Student: The target is an ArsR/SmtB family transcription factor from Anaerolinea: MELNLSSTRDIADLARFLQMIGNPLRLEILFCLLEQPCCVCELSSKLNHRQPCISQHLMRLRQAGLVNAKREGWKKYYFIPSPGVKKYLLCLQENWQGGLFNFLEHEKNA

The starting design is an antibody Fv: VH: QVQLVQSGAEMKKPGASVKVSCKASGYTFTNYYIHWVRQAPGQGLEWMGWINPKKGETNYAQKFQDWVTMTRDTSINTAYMELRLRSDDTAVYYCARGFIFTSAGAASDWGQGTLVTVSS VL: DIQMTQSPSFLSASVGDRVTITCRASQGVEFLIAWYQQKPGKAPKLLIYAADILRRGVPSRFGGSGSGTEFTLTISSLQPEDFATYYCQQQSGKTRTFGPGTKVEIK

Predicted complex (target, then binder):
């Protein structure tokens, strides 16, 4: 078992993940995909952004490995392939206690 | 701190409607989905649906699709569940808050429940 | 809709016992299971989400495991305040379905 063999690579991969989700629209896309797989048209409608803009962010997320796509009929559906990423997003959402101010205060009460 | 305070118990006849309120405090109301869950006496929990308070989007369990209406008033941080009652709708009705920005998470905070009794 | 079952329906146990409750889904739900505790006359309380993540403030004697269609809630050393009914809930897709519950009573 390689307990710490990739620790430097793991930190870099974590940093890339954080940089990728540190964009408001990409974060909103991931939250939609957490609920269910979506096509570009559904994301565009739900998030009120033009489809080319949504597609560009999906391409960046896909290149980073955070989303993948599958065809069902005439539509391409995007989804989050990693259970670990989904769990992390859910954990982040559970711990966001009423906004930034409450988030910053949370550590004192844990 | 998060609080969901529901309206008081109601006694109704079949064919009437009930509107249960759920007033939220201690957080940004529009950022969290509100779920409605009921529990008949001596029975388990039954999910009825959710509302996204930001735009009023709803998703109902199929059983309730033609019988329930979920709404909200963002000016007073209050969610509502209105149900057209049948004789088997006696239950405690709960509102519950989900995780931030998603319907995918669990219900983290619950109201105290509202008993609705339906009798002929 | 996804059907949920729980076993056992009823469990009698002593303080200090290890308790295991099983929840099964009629189709795969990945890890999208939550566990709730409910005492008589009270609203449910969330214990565990995403199958195995303990909510903040939940005692460490509670644990969850499983994926796909079969999930467990474990209480490693039952305490007097743990006598309650426990519900699992699937959270896959747009629907939510509770299990029928497992009542844990004092022996």
């Amino acid at each position: 078992m390689e307990l710490n063999l990739s620790s430097t690579r793991d930190i870099a991969d974590l940093a890339r993940f954080l940089q990728m989700i540190g964009n408001p629209l990409r974060l909103e896309i991931l939250f939609c995909l957490l609920e269910q797989p979506c096509c570009v048209c559904e994301l565009s409608s739900k998030l009120n952004h033009r489809q080319p803009c949504i597609s560009q962010h999906l391409m960046r997320l896909r290149q980073a490995g955070l989303v993948n796509a599958k065809r069902e009929g005439w539509k391409k559906y995007y989804f989050i392939p990693s259970p670990g990423v989904k769990k992390y997003l859910l954990c982040l959402q559970e711990n966001w206690q009423g906004g930034l101010f409450n988030f910053l205060e949370h550590e004192k009460n844990a | 701190q998060v609080q969901l305070v529901q309206s008081g118990a109601e006694m109704k006849k079949p064919g009437a409607s009930v509107k249960v309120s759920c007033k939220a405090s201690g957080y940004t109301f529009t950022n969290y989905y509100i779920h409605w869950v009921r529990q008949a006496p001596g029975q388990g929990l039954e999910w009825m649906g959710w509302i996204n308070p930001k735009k009023g989007e709803t998703n109902y369990a199929q059983k309730f699709q033609d019988w329930v209406t979920m709404t909200r008033d963002t000016s007073i941080n209050t969610a509502y569940m209105e149900l057209r009652l049948r004789s088997d709708d006696t239950a405690v009705y709960y509102c519950a808050r989900g995780f931030i920005f998603t319907s995918a998470g669990a219900a983290s905070d619950w109201g105290q429940g509202t008993l609705v009794t339906v009798s002929s | 809709d996804i059907q949920m079952t729980q076993s056992p329906s009823f469990l009698s146990a002593s303080v200090g016992d290890r308790v295991t409750i099983t929840c099964r889904a009629s189709q795969g739900v990945e890890f999208l299971i939550a566990w709730y505790q409910q005492k008589p006359g009270k609203a449910p309380k969330l214990l565990i989400y995403a199958a195995d993540i303990l909510r903040r403030g939940v005692p460490s004697r509670f644990g969850g495991s499983g994926s796909g269609t079969e999930f467990t809630l474990t209480i490693s050393s039952l305490q007097p305040e743990d006598f309650a009914t426990y519900y699992c809930q699937q959270q896959s897709g747009k629907t939510r379905t509770f299990g029928p519950g497992t009542k844990v009573e004092i022996k």

How does it sit?

Tutor: Mostly against target helices. Structures and binding outcomes here are all computed, with nothing measured. Numbering is sequential along each chain, and residues without a VH or VL label are the target's.

In CDR-H3, VH Phe99 lies against Leu90, Gln93 and Glu94, VH Ile100 against Gln93 and Trp96, and VH Phe101 against Phe31. VL Tyr49, a framework residue, covers Cys91 and Glu94. Salt bridges join VL Glu30 to Lys86, VL Asp52 to Lys87, and VL Arg55 to Glu94. This is our template until a variant outranks it.

Student: What happens with VL A50P and G93L?

Tutor: The variant ranks far lower, with no reliable placement on the target. VL Ala50 in CDR-L2 rested against Lys87, and VL Gly93 in CDR-L3 grazed Glu35. Adding proline and removing glycine both restrict the backbone, so either loop may be distorted.

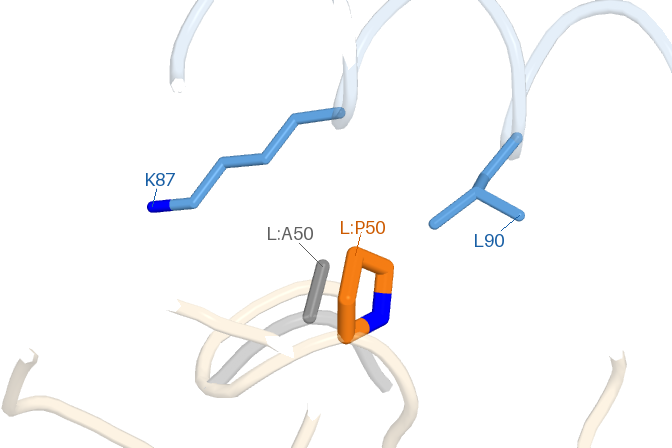
VL A50P near target Lys87 and Leu90, with the old side chain gray, the new one orange and target residues blue. The close-ups each come from a single predicted structure, whose polar contacts are dashed; the discussion ignores those that don't recur across predictions.

Student: And VL A50N with G93A?

Tutor: These are predicted to be strongly deleterious, again leaving the pose uncertain. Both positions may have little spare room, though the pairing hides which matters.

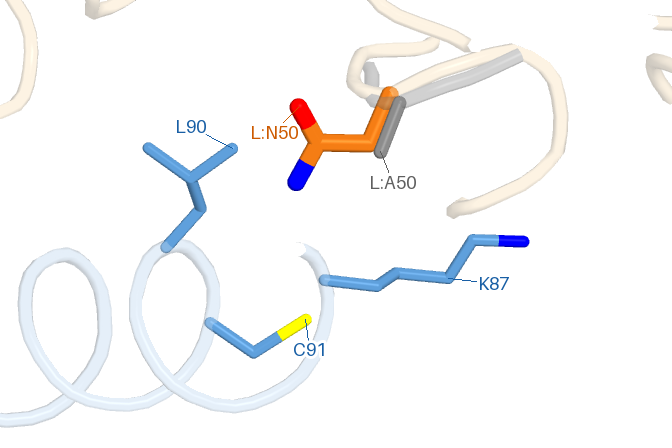
VL A50N near target Lys87, Leu90 and Cys91.

Student: What about VL R55H?

Tutor: It is predicted to be neutral, so the template stays. In CDR-L2, the salt bridge to Glu94 becomes a hydrogen bond with packing, while VH Tyr32 and VH Ser108 reach Gln97. These contacts may offset the lost charge.

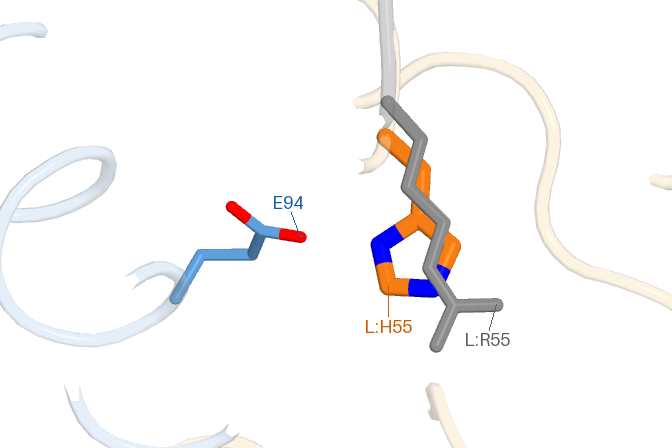
VL R55H beside target Glu94.

Student: How does VL F31I fare?

Tutor: The modelled interaction gets stronger, and this becomes the template. The smaller CDR-L1 side chain keeps Pro83 and Lys87 but releases Lys86, and VL Ala50 leaves Lys87. Meanwhile VL Tyr49 reaches Leu90, VL Lys94 meets Gln36, and VL Gly93 forms a backbone-to-backbone hydrogen bond with Glu35. Less bulk may let VL settle closer.

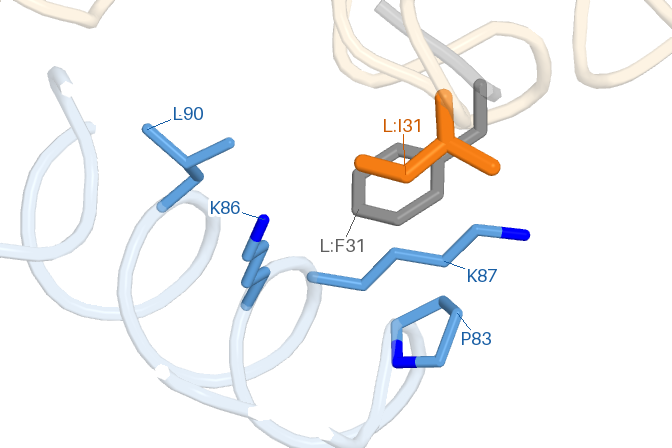
VL F31I with target Pro83, Lys86, Lys87 and Leu90.

Student: What do VH G105R and VL Y49L do?

Tutor: They rank far lower, and no dependable pose emerges. VH Gly105 in CDR-H3 only brushed Leu90, while VL Tyr49 covered Leu90, Cys91 and Glu94. Arginine may crowd the interface, or leucine may poorly replace the broad ring.

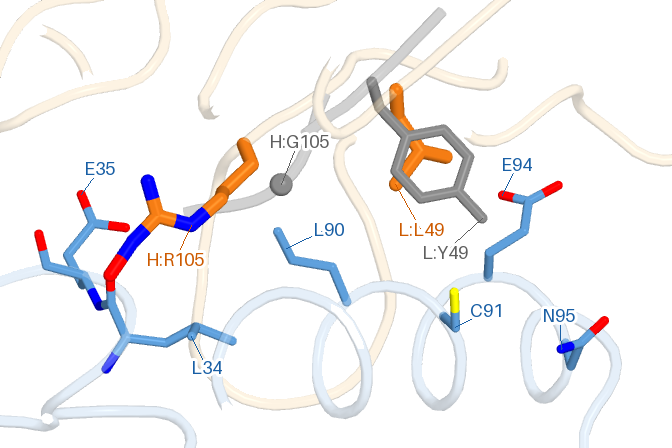
VH G105R and VL Y49L with target Leu34, Glu35, Leu90, Cys91 and Glu94.

Student: And VL L32A with G93A?

Tutor: The modelled interaction gets weaker. VL Leu32 in CDR-L1 grazed Leu90, but neither alanine holds a steady contact. The backbone bond to Glu35 disappears, as does VL Lys94's contact with Gln36. That bond may depend on a shape glycine adopts easily.

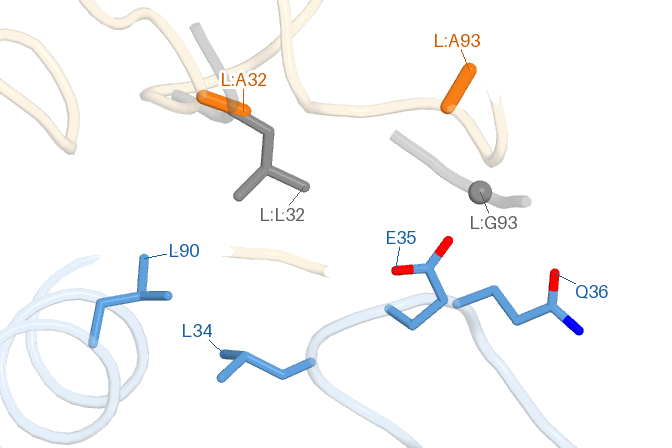
VL L32A and G93A near target Leu34, Glu35, Gln36 and Leu90.

Student: What about VL E30D with L32Y?

Tutor: The pair is predicted to be beneficial and joins the template. VL Asp30 keeps the Lys86 salt bridge. VL Tyr32 lies against Lys86 and Leu90 and hydrogen-bonds to Leu34's backbone, though VL Ile31 loses Pro83. The ring plausibly fills space leucine left open, but neither mutation is isolated.

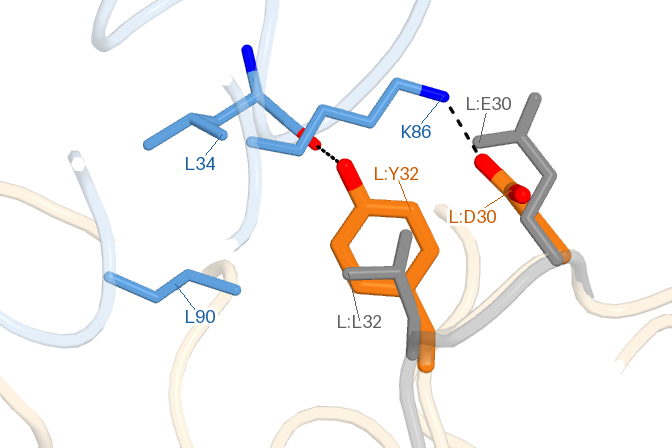
VL E30D and L32Y with target Leu34, Lys86 and Leu90.

Student: How do VH T102L and VL K94P turn out?

Tutor: The modelled interaction gets much weaker, and the pose shifts. VH Thr102 lay against Gln93, whereas leucine only skims Lys46 and Leu47. VL Pro94 removes a like charge near Lys46 but gives up most of lysine's contact with Glu35 and Gln36. VH Ile100 also loses Trp96 and its bond to Gln93, suggesting that CDR-H3 is displaced.

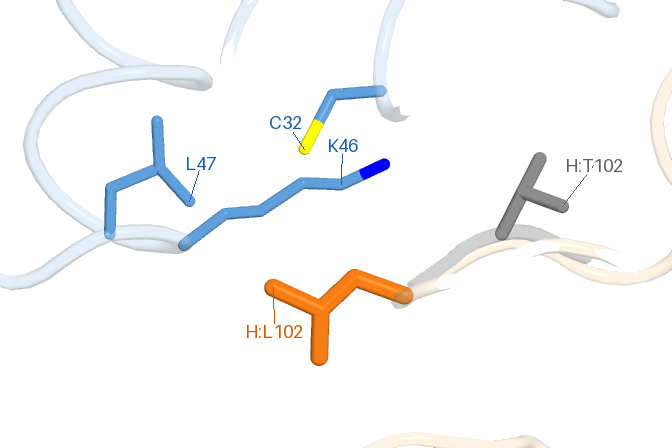
VH T102L near target Cys32, Lys46 and Leu47, with the old binder overlaid on the new pose.

Student: And VH I100Q with F101L?

Tutor: That variant ranks lower. VH Leu101 still touches Phe31, and VH Gln100 retains the backbone bond to Gln93, but isoleucine's packing against Gln93 and Trp96 is gone. A long polar side chain may suit that spot poorly.

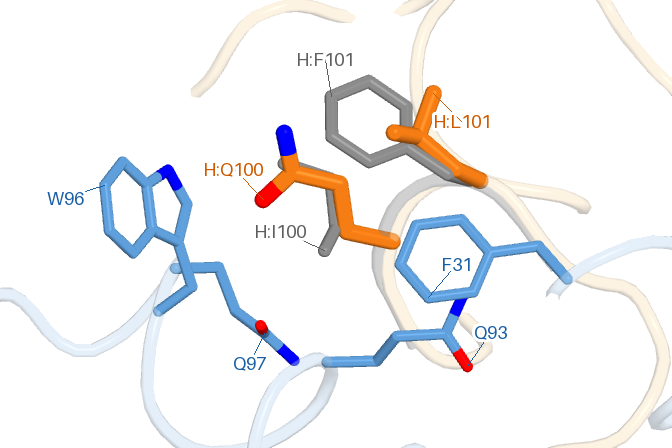
VH I100Q and F101L with target Phe31, Gln93 and Trp96.

Student: What comes of VL Y49H with G93H?

Tutor: A much lower ranking, with a shifted pose. VL His49 keeps tyrosine's partners and adds a hydrogen bond to Glu94, but VL His93 loses the backbone bond to Glu35. That points tentatively to the glycine replacement.

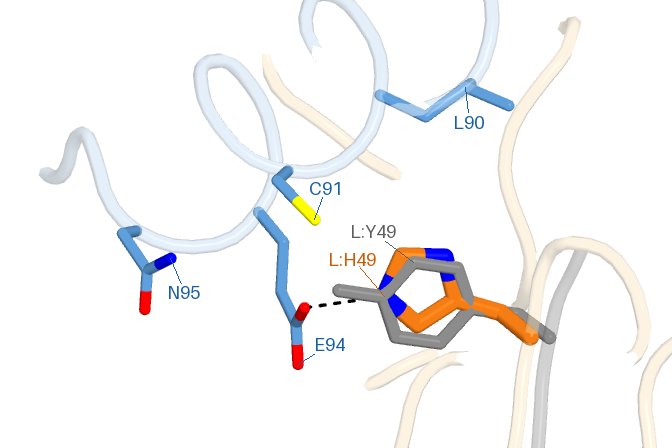
VL Y49H with target Leu90, Cys91 and Glu94.

Student: What about VH I100A with VL Q91F?

Tutor: The variant ranks higher and becomes the template. VH Ala100 keeps Gln93 and Trp96 and adds a backbone-to-backbone bond with Gln93. In CDR-L3, VL Phe91 meets Leu90, where glutamine had no steady contact. VH Phe101 gains Trp96 and VH Thr102 moves from Gln93 toward Phe31 and Glu35, while VL Tyr32 loses its bond to Leu34. A closer backbone approach and added hydrophobic cover could both contribute.

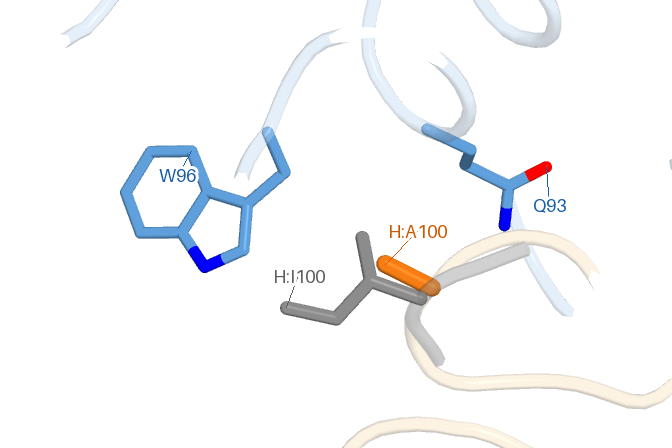
VH I100A with target Gln93 and Trp96.

Student: And VH F101L with S103K?

Tutor: They are predicted to be deleterious. VH Leu101 holds Phe31 but misses Trp96. VH Lys103 keeps the backbone bond to Glu35, yet loses serine's side-chain bond and forms no salt bridge. An opposite charge nearby apparently does not guarantee a pairing.

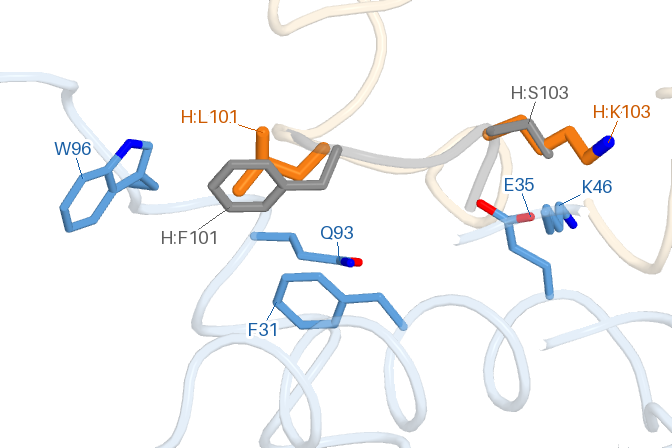
VH F101L and S103K with target Phe31, Glu35 and Trp96.

Student: Does VH A104V change anything?

Tutor: The ranking is essentially unchanged, and the template stays. Valine touches Leu34 and Glu35 as alanine did. VL Tyr32 regains its bond to Leu34 while VH Ala100 loses its backbone-to-backbone bond with Gln93, so gains and losses may cancel.

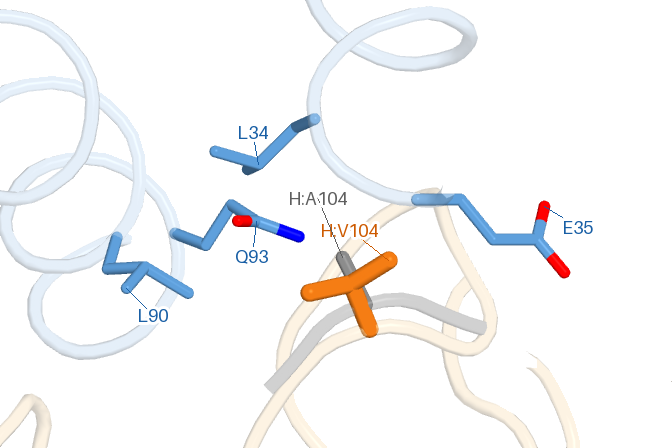
VH A104V beside target Leu34 and Glu35.

Student: How about VH F99L with S103A?

Tutor: The predicted interaction is far weaker. VH Leu99 keeps Glu94 but misses Leu90 and Gln93, and VH Ala103 lacks the hydroxyl that bonded to Glu35. VL Gly93 also loses its bond there. The pair seems to loosen the hold on both helices.

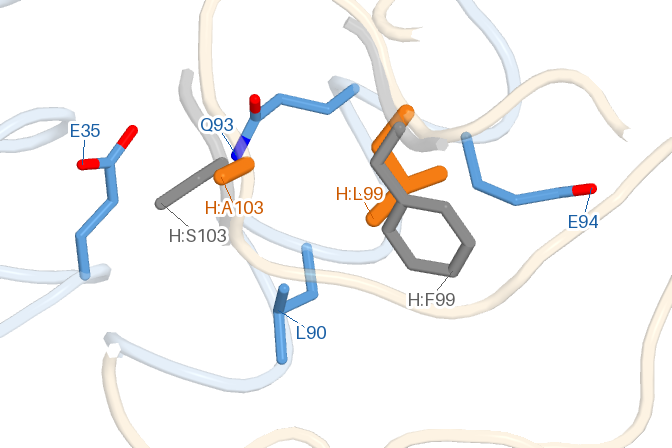
VH F99L and S103A with target Glu35, Leu90, Gln93 and Glu94.

Student: And VH F101W with VL R56H?

Tutor: These rank lower. VH Trp101 keeps Phe31 and Trp96 and gains Gln93, but VH Ala100 loses its bonds to Gln93. In CDR-L2, VL Arg56 only grazed Asn95, and histidine finds no steady partner. The larger ring may nudge CDR-H3, though the contacts leave the cause open.

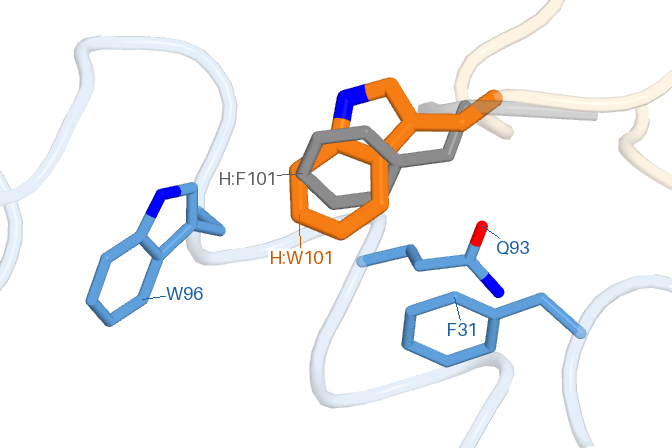
VH F101W with target Phe31, Gln93 and Trp96.

Student: What do VH S108D and VL R56K give?

Tutor: A weaker modelled interaction. VH Ser108 in CDR-H3 brushed Glu94. Aspartate bonds to Gln97 but brings a negative charge close to Glu94, which may repel it. VL Lys56 reaches Glu107 instead of Asn95, and VH Ala100 again loses its bonds to Gln93.

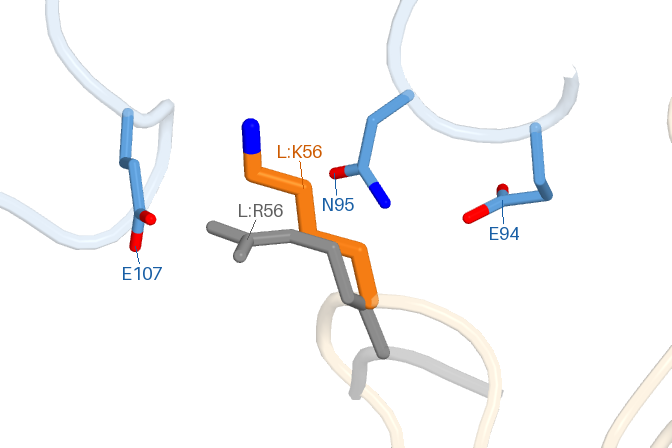
VL R56K with target Glu94, Asn95 and Glu107.

Student: What about VL Y49D with R55H?

Tutor: The pair is predicted to be highly deleterious. VL Asp49 abandons the packing on Leu90, Cys91 and Glu94 and sets acid beside acid, while VL His55 trades the Glu94 salt bridge for a hydrogen bond. R55H alone was neutral on an earlier template, so aspartate is the likelier cause.

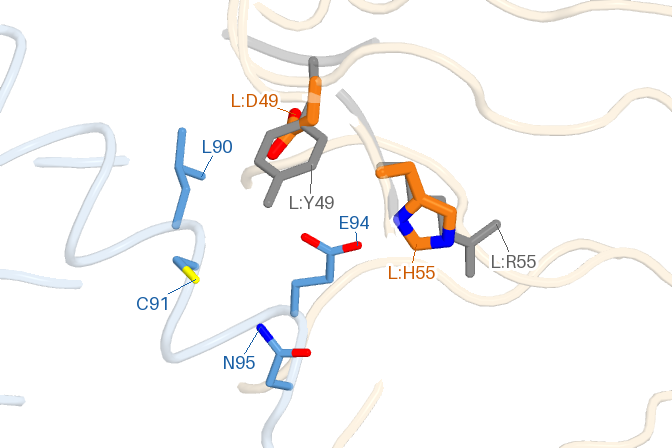
VL Y49D and R55H with target Leu90, Cys91 and Glu94.

Student: And VH A107F?

Tutor: It ranks about level and is not kept. Neither side chain at this CDR-H3 position steadily touches the target, which probably explains the indifference.

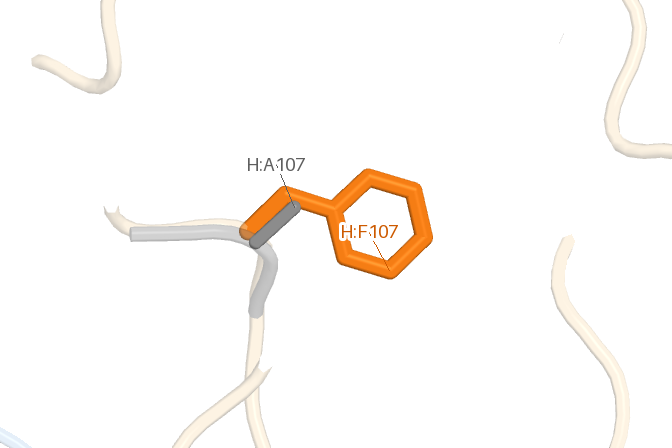
VH A107F, with no target residue close enough to draw.

Student: Which design is best overall?

Tutor: The one carrying VH I100A and VL E30D, F31I, L32Y and Q91F. It ranks far above the start, with a confidently predicted interface: VH: QVQLVQSGAEMKKPGASVKVSCKASGYTFTNYYIHWVRQAPGQGLEWMGWINPKKGETNYAQKFQDWVTMTRDTSINTAYMELRLRSDDTAVYYCARGFAFTSAGAASDWGQGTLVTVSS VL: DIQMTQSPSFLSASVGDRVTITCRASQGVDIYIAWYQQKPGKAPKLLIYAADILRRGVPSRFGGSGSGTEFTLTISSLQPEDFATYYCQQFSGKTRTFGPGTKVEIK

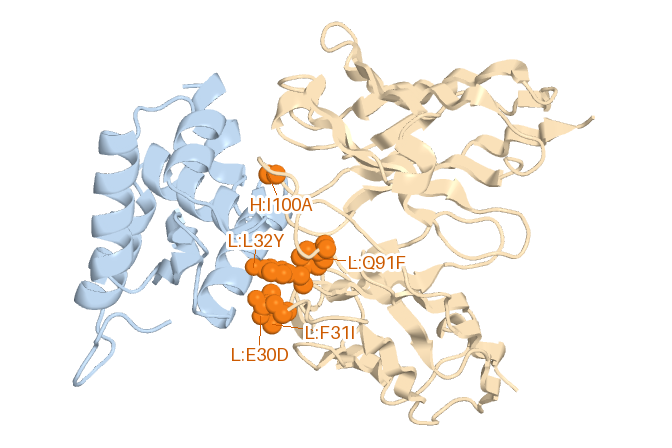
The final complex, with the target pale blue, the binder pale orange and side chains that differ from the start as orange spheres.

Student: So what does this target want from a binder?

Tutor: The predictions favor aromatic cover over Leu90, supplied by VH Phe99 and VL Tyr32, Tyr49 and Phe91, with VH Phe101 against Phe31 and Trp96. They favor compact residues where backbones approach, with VH Ala100 at Gln93 and VL Gly93 at Glu35, plus VH Ser103's hydroxyl for Glu35. Acids at VL 30 and 52 pair with Lys86 and Lys87, and isoleucine outranks phenylalanine at VL 31. Glu94 accepts arginine or histidine at VL 55.

The models discourage acids near Glu94, smaller side chains at VH 99 or VL 49, and replacing VL Gly93, VL Ala50, VH Thr102 or VH Gly105. Those warnings come from paired mutations, so each position's share remains uncertain.